Shaping a nanobody against a bacterial Nudix hydrolase domain

The surface covered by this nanobody was a patchwork of strand edges, loops and helix on a bacterial Nudix hydrolase domain-containing protein. It mixed hydrophobic side chains with polar and charged ones. Every structure and every shift in binding described here came from computation, and none was measured.

The target sequence was: MTEKKGFVRVRIGVLIFERDSILLVHHKKEDRDYWLLPGGGLEARESIEECARRELLEETGYEVAVKKLLFTSETLYPGRERHIMHMNFLAEITGGAPKKPEDERIVDHRFVPLSEFANYKFYPNIKEEIIRAARNNFEGGAEHLGLRWE

The starting nanobody was: QVQLVESGGGLAKPGGSLRLSCVATGTDVRIRIMGWYRQAPGKDRELVAEINRFGFTNYADSVKGRFTISRDDAKNAVYLQMSDLKSEDTAVYYCNIRASRYLYTSRGSEDYWGQGTRVTVSS

This is the structural model for those sequences.
Amino acid sequence: MTEKKGFVRVRIGVLIFERDSILLVHHKKEDRDYWLLPGGGLEARESIEECARRELLEETGYEVAVKKLLFTSETLYPGRERHIMHMNFLAEITGGAPKKPEDERIVDHRFVPLSEFANYKFYPNIKEEIIRAARNNFEGGAEHLGLRWE
Amino acid sequence: QVQLVESGGGLAKPGGSLRLSCVATGTDVRIRIMGWYRQAPGKDRELVAEINRFGFTNYADSVKGRFTISRDDAKNAVYLQMSDLKSEDTAVYYCNIRASRYLYTSRGSEDYWGQGTRVTVSS
């Protein structure tokens, strides 16, 4: 046992829609190329709402308000070196304007029609749950999805 | 003011077809759930079909496979294509527009209804 990778992290991710499209961020670095919900790691001195607002401003330039918890899930990486609890919220844009991301790993953000979303390489593996929630107008209760390893 | 105007009703024979149209003014339909309800004499109003902002549809069991709902947001319109009509489809058909309460922020979520268009299916 040479090194412990640290803590259980909480990642806040938000689902934001314009018309029929969902806002995604494009993470591209070296040999990794995938899409994910905008958001990021919850810091010790901030609320969930503050985390979502900070991350969305940094990643997209949008100002947002959190509406409703939709999902929780858990990623426990092979070797147990990384452990992430995901909390995913419905949110809406309240202001701001799109800008280039402040994170080098994020190269773009895009509204993707939900009809095309299934074709995107997206992590964690929750695309079907997102689509099902959209089919039901987000009227169901929050759902714990369990372990979502790639 | 929000107004919903239905058209396309009328008399049809069993096995026939009709296409209902509903055009909305005074509201942005792009973020709304749009639908058709019907009410036969002596019965409660029932959902026939609805379509949400993503294009997902929901149909009453009695019309699945026979009716198709669609929307045209550029025309502020929702349509109901009715095929293989049966006598039990006879009713007044109402256009409805509603908000999803979780995607609608601060405004009251009013349902809007058209005046209705009559569909009669008889020999």

Residues were numbered sequentially along each chain, without an antibody scheme. The binder's CDR1 lay by the target's R19 and N137, CDR2 reached from R19 to the helix bearing A134 and R135, and CDR3 covered K68, L90 and the loop from N137 to E139. Each round altered the incumbent, the best design up to that point, and was judged against it.

Round one made the change R98->I in CDR3, and the result was expected to be a much weaker binder. The arginine had formed a salt bridge with the target's E139, which isoleucine cannot do. The variant could not be placed reliably on the target, so blaming the missing charge was only an inference. The starting design stayed.

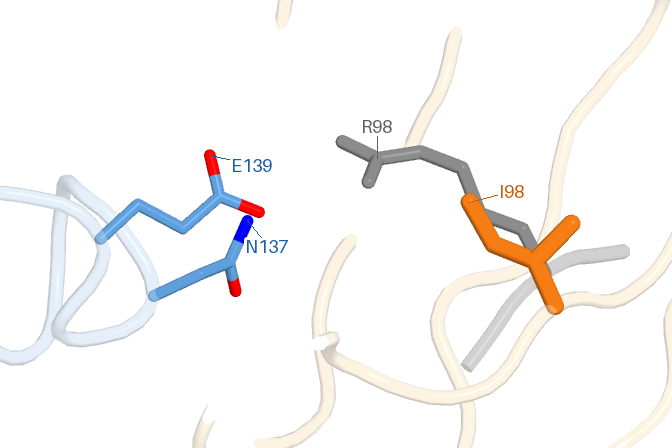
R98->I near the target's N137 and E139, with the old side chain gray, the new one orange and target residues blue. Each close-up shows one of several predicted models, with close polar atoms joined by dashes; a bond that most other predictions lack is treated as absent in the text.

Round two tried I33->A in CDR1, also expected to give a much weaker binder. Isoleucine had rested against the target's N137, and with alanine no dependable complex emerged. A lone methyl group probably left too little bulk to support that contact.

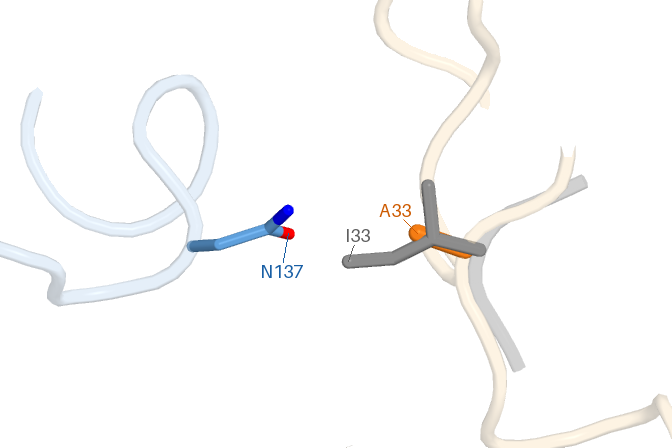
I33->A beside the target's N137.

With F54->L in CDR2, round three produced what was expected to be a weaker binder. The phenylalanine had nestled among the target's F17, D20, L114, A134 and F138. Leucine no longer reached D20 or L114, and the binder's R53 lost its hydrogen bond to the backbone of target R19. The binder's R30 also left R19, and its R101 gained contact with target E139. The smaller side chain apparently filled the site less well, and it was dropped.

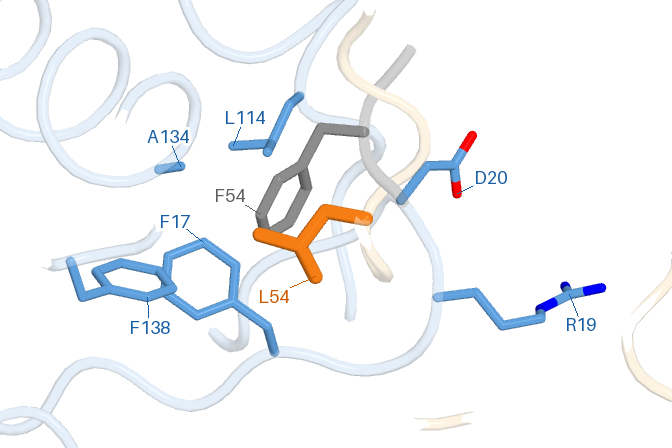
F54->L among the target's F17, R19, D20, L114, A134 and F138.

Round four brought F56->R in CDR2, and a far weaker binder was expected. This ring had lain across the target's L114, I131, A134 and R135. The variant had no trustworthy pose, but a charged group would plausibly suit this largely hydrophobic patch poorly.

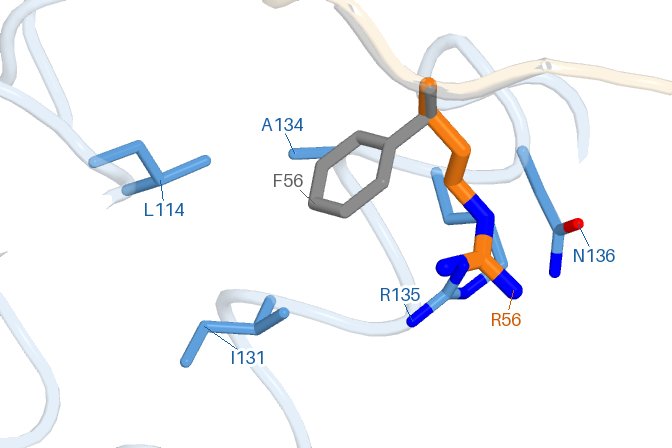
F56->R laid onto the earlier design's pose, near the target's L114, I131, A134 and R135.

Round five combined I33->V + Y102->N, and the pair was expected to be a much weaker binder. Valine shortened the side chain facing target N137, while asparagine removed a CDR3 ring that had leaned on the target's K68 and L90. No convincing complex was found, and either change or both could have been responsible.

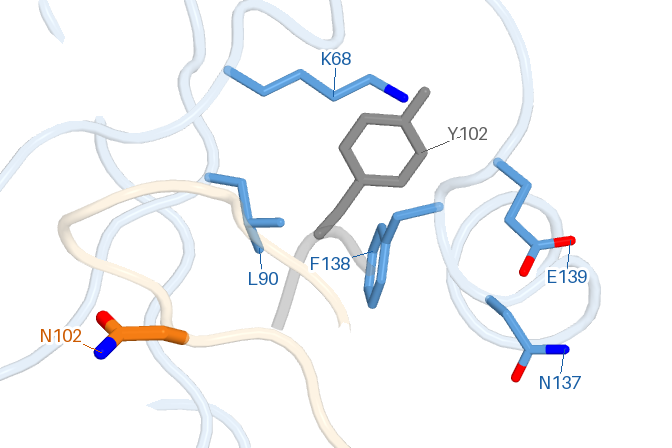
Y102->N laid onto the earlier design's pose, near the target's K68, L90 and N137 to E139.

In round six, F54->Y was expected to bind about as well as the incumbent. Tyrosine kept all of phenylalanine's partners and added the target's R19. The binder's R53 and R101 gained hydrogen bonds involving backbone atoms, with target F17 and E139 respectively, while its L103 lost touch with target F138. The site seemed to accept a hydroxyl as long as the ring remained, but phenylalanine stayed.

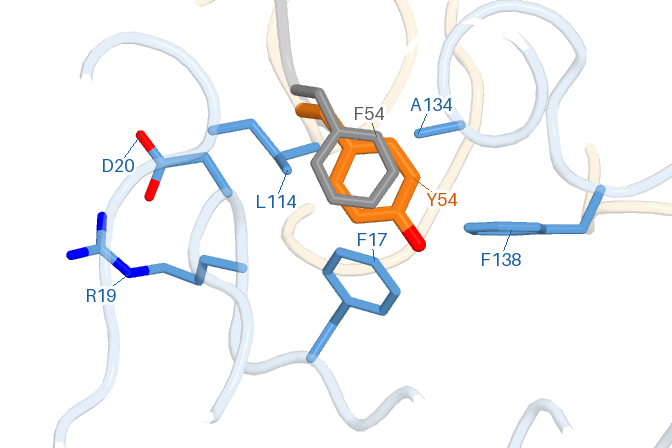
F54->Y with the target's F17, R19, D20, L114, A134 and F138.

F56->T, in round seven, was expected to be a far weaker binder. The variant found no reliable seat on the target. Threonine is small and uncharged, which suggested that losing the broad ring over the target's helix was costly even without adding a charge.

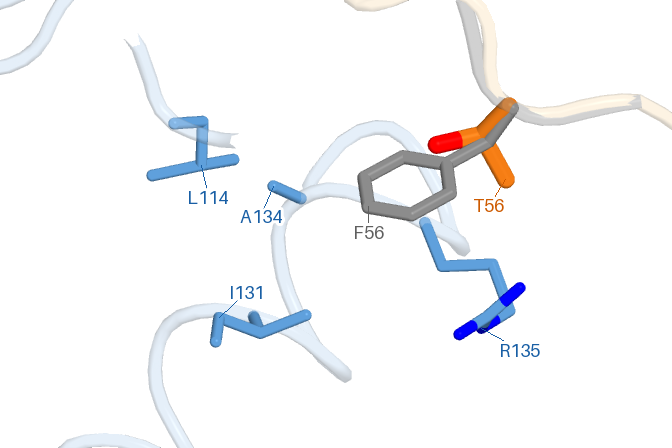
F56->T laid onto the earlier design's pose, facing the target's L114, I131, A134 and R135.

Round eight introduced M34->V in CDR1, which was expected to be a stronger binder and became the incumbent. Neither side chain made lasting contact with the target, so the contacts did not explain the gain. A compact valine may have helped position the neighboring I33, but that was conjecture.

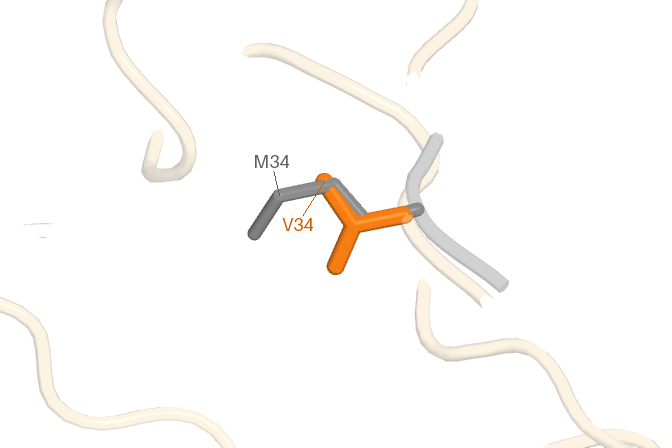
M34->V, with no target residue close enough to be drawn.

Round nine made R30->G in CDR1, and again a stronger binder was expected. The arginine had pressed against the target's R19, putting like charges side by side. Glycine only grazed R19, and the binder's D28 and D73 now formed salt bridges with it. Removing the repulsion probably let R19 pair with these acids. The new incumbent carried both V34 and G30.

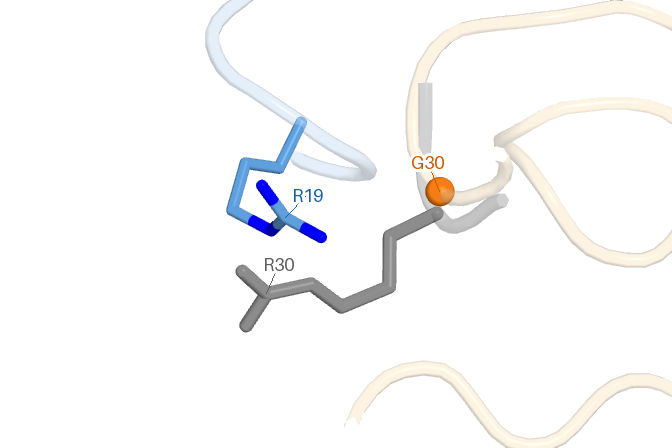
R30->G next to the target's R19.

Round ten tested F56->I, expected to be a much weaker binder. In the incumbent, the ring covered the target's L114, A134 and R135, and with isoleucine the placement became uncertain. Hydrophobicity alone seemed insufficient, perhaps because a branched side chain cannot offer the same flat face.

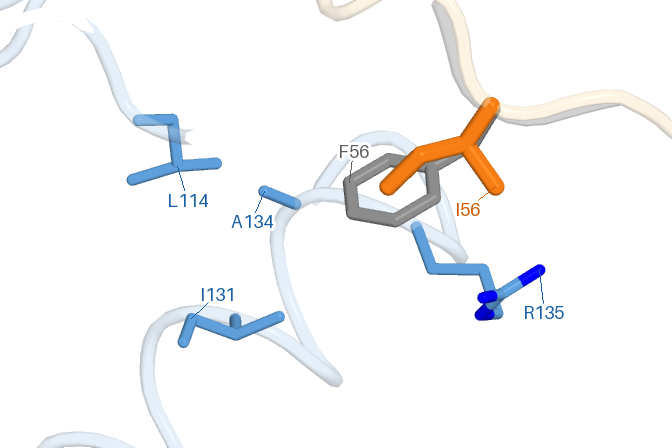
F56->I laid onto the earlier design's pose, by the target's L114, I131, A134 and R135.

For F56->I + R98->G in round eleven, a far weaker binder was likewise expected. The pair removed both the ring on the target's helix and the arginine paired with target E139, and yielded no credible complex. Since F56->I had been so damaging alone, this said little about glycine at binder position 98.

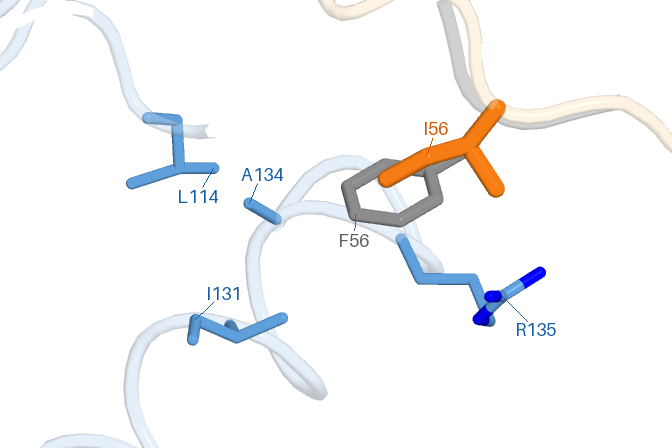
F56->I from the paired change, laid onto the earlier design's pose near the target's L114, I131, A134 and R135.

Round twelve's F56->E was expected to be a much weaker binder. Glutamate might in principle pair with the target's R135, but no dependable pose appeared. Its charge evidently could not replace the ring's coverage of target L114, A134 and R135.

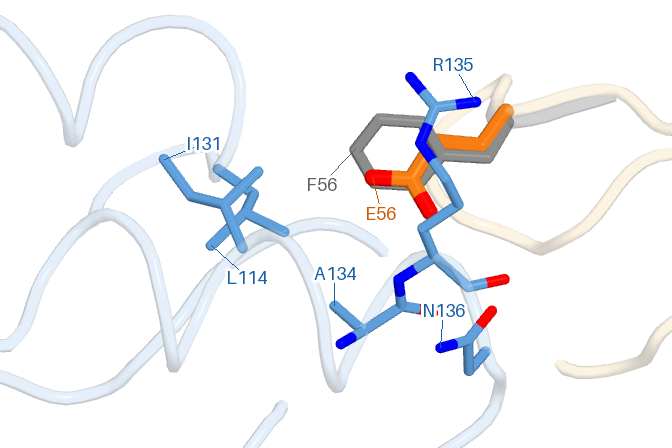
F56->E laid onto the earlier design's pose, alongside the target's L114, I131, A134 and R135.

Round thirteen made R53->S in CDR2, with expected binding essentially unchanged. Serine gave up arginine's packing against target R19 but kept a hydrogen bond to its backbone, while the binder's Y102 traded contact with target K68 for N137. The long side chain thus seemed dispensable when that bond survived. The incumbent kept its arginine.

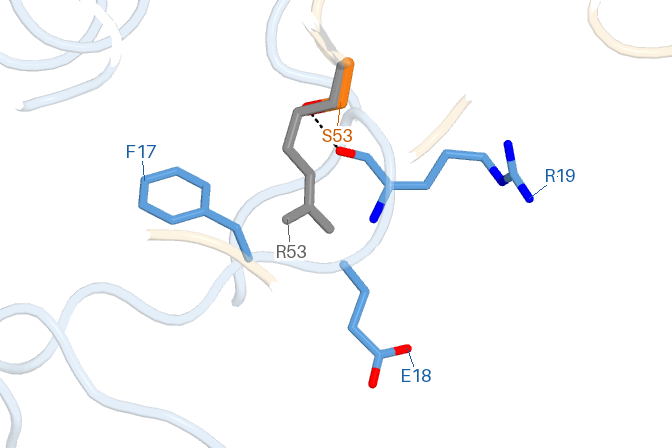
R53->S near the target's F17, E18 and R19.

Round fourteen paired Y104->G + D111->N in CDR3, giving what was expected to be a stronger binder and a new incumbent. Neither original residue had consistently touched the target, and afterward only the glycine brushed target E92. Elsewhere, the binder's Y102 gained a backbone hydrogen bond with target K67 and contact with E139, and its N52 settled against target N137. The loop may have reseated, though neither change could be credited alone. Salt bridges from binder D73 to target R19 and from binder R98 to target E139 disappeared, so the bridge alone might not explain the earlier cost of replacing R98.

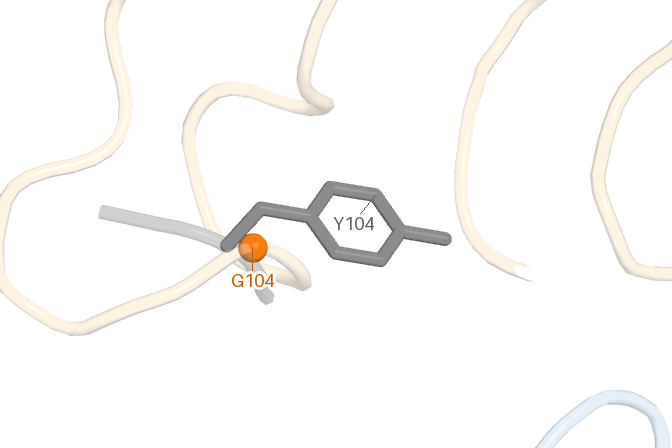
Y104->G, with no target residue near enough to be drawn.

In round fifteen, F56->K was expected to be a far weaker binder. The incumbent's ring now rested only on the target's A134 and R135, yet lysine still left the complex without a reliable arrangement. As with the other replacements, losing the flat aromatic surface was the likeliest cause.

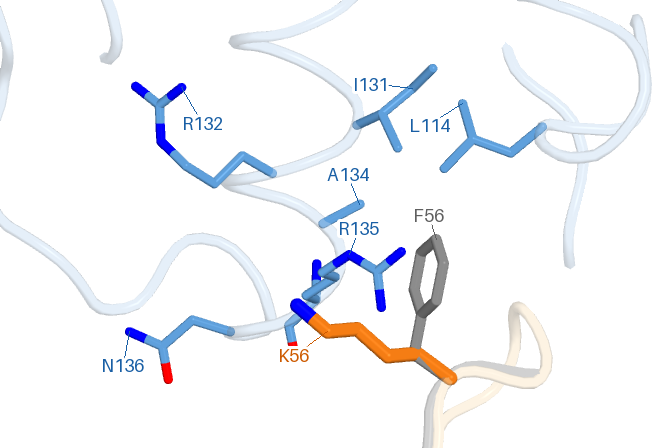
F56->K laid onto the earlier design's pose, near the target's L114, I131, A134 and R135.

Round sixteen joined I31->P + S100->E, and a weaker binder was expected. In CDR1, isoleucine had leaned on target R19, which proline hardly reached. In CDR3, serine had skimmed the target's N137 and E139, whereas glutamate skimmed only N137. The binder's N52 also lost its packing against N137. Poorer contact with R19 or an acid placed near E139 could have been responsible, and the pair was set aside.

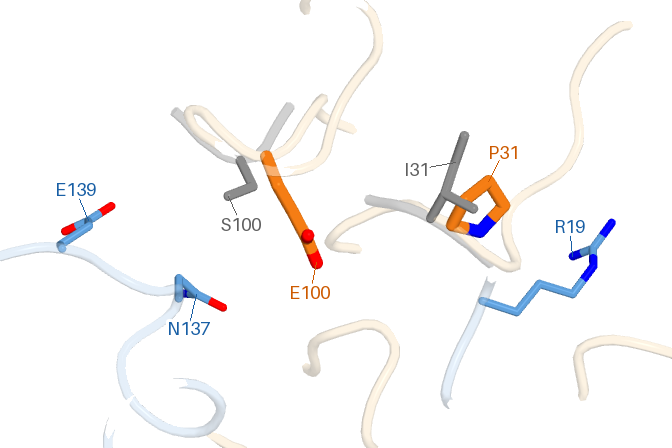
I31->P + S100->E with the target's R19, N137 and E139.

The best design overall was the incumbent from round fourteen, carrying R30->G + M34->V + Y104->G + D111->N. It was expected to be a much stronger binder than the start, and its interface was modelled with confidence.

Its sequence was: QVQLVESGGGLAKPGGSLRLSCVATGTDVGIRIVGWYRQAPGKDRELVAEINRFGFTNYADSVKGRFTISRDDAKNAVYLQMSDLKSEDTAVYYCNIRASRYLGTSRGSENYWGQGTRVTVSS

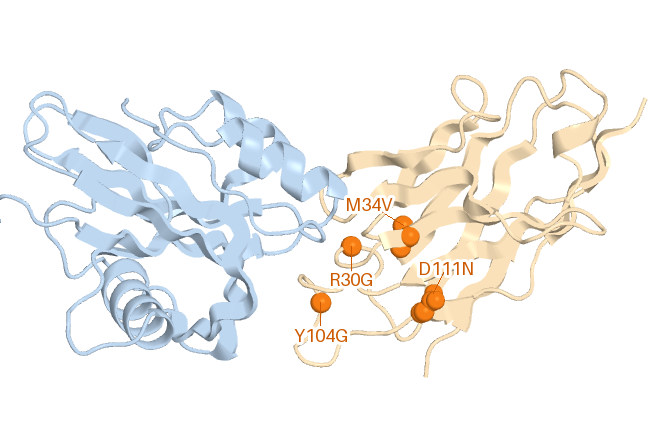
The whole final complex, with the target pale blue, the binder pale orange and side chains that differ from the start as orange spheres.

For this target, the predictions favored aromatic rings in CDR2. Binder position 54 suited phenylalanine or tyrosine among the target's F17, L114, A134 and F138. Position 56 suited phenylalanine over the target's A134 and R135, and every alternative tried there, none of them aromatic, fared badly. Target N137 was met by the bulk of binder I33 and a hydrogen bond from N52. Target R19 was best approached with the acidic D28, the hydrophobic I31 and a hydrogen-bonding residue at binder position 53. In CDR3, Y102 and L103 covered the target's K68, L90 and F138, although neither was tested alone.

The predictions also favored keeping binder R98, along with V34 and the G104 and N111 pair, for reasons the contacts left unclear. They argued against shrinking binder positions 33 and 54, removing the ring at 56, combining proline at 31 with glutamate at 100, and leaving an arginine at 30 to face the target's R19.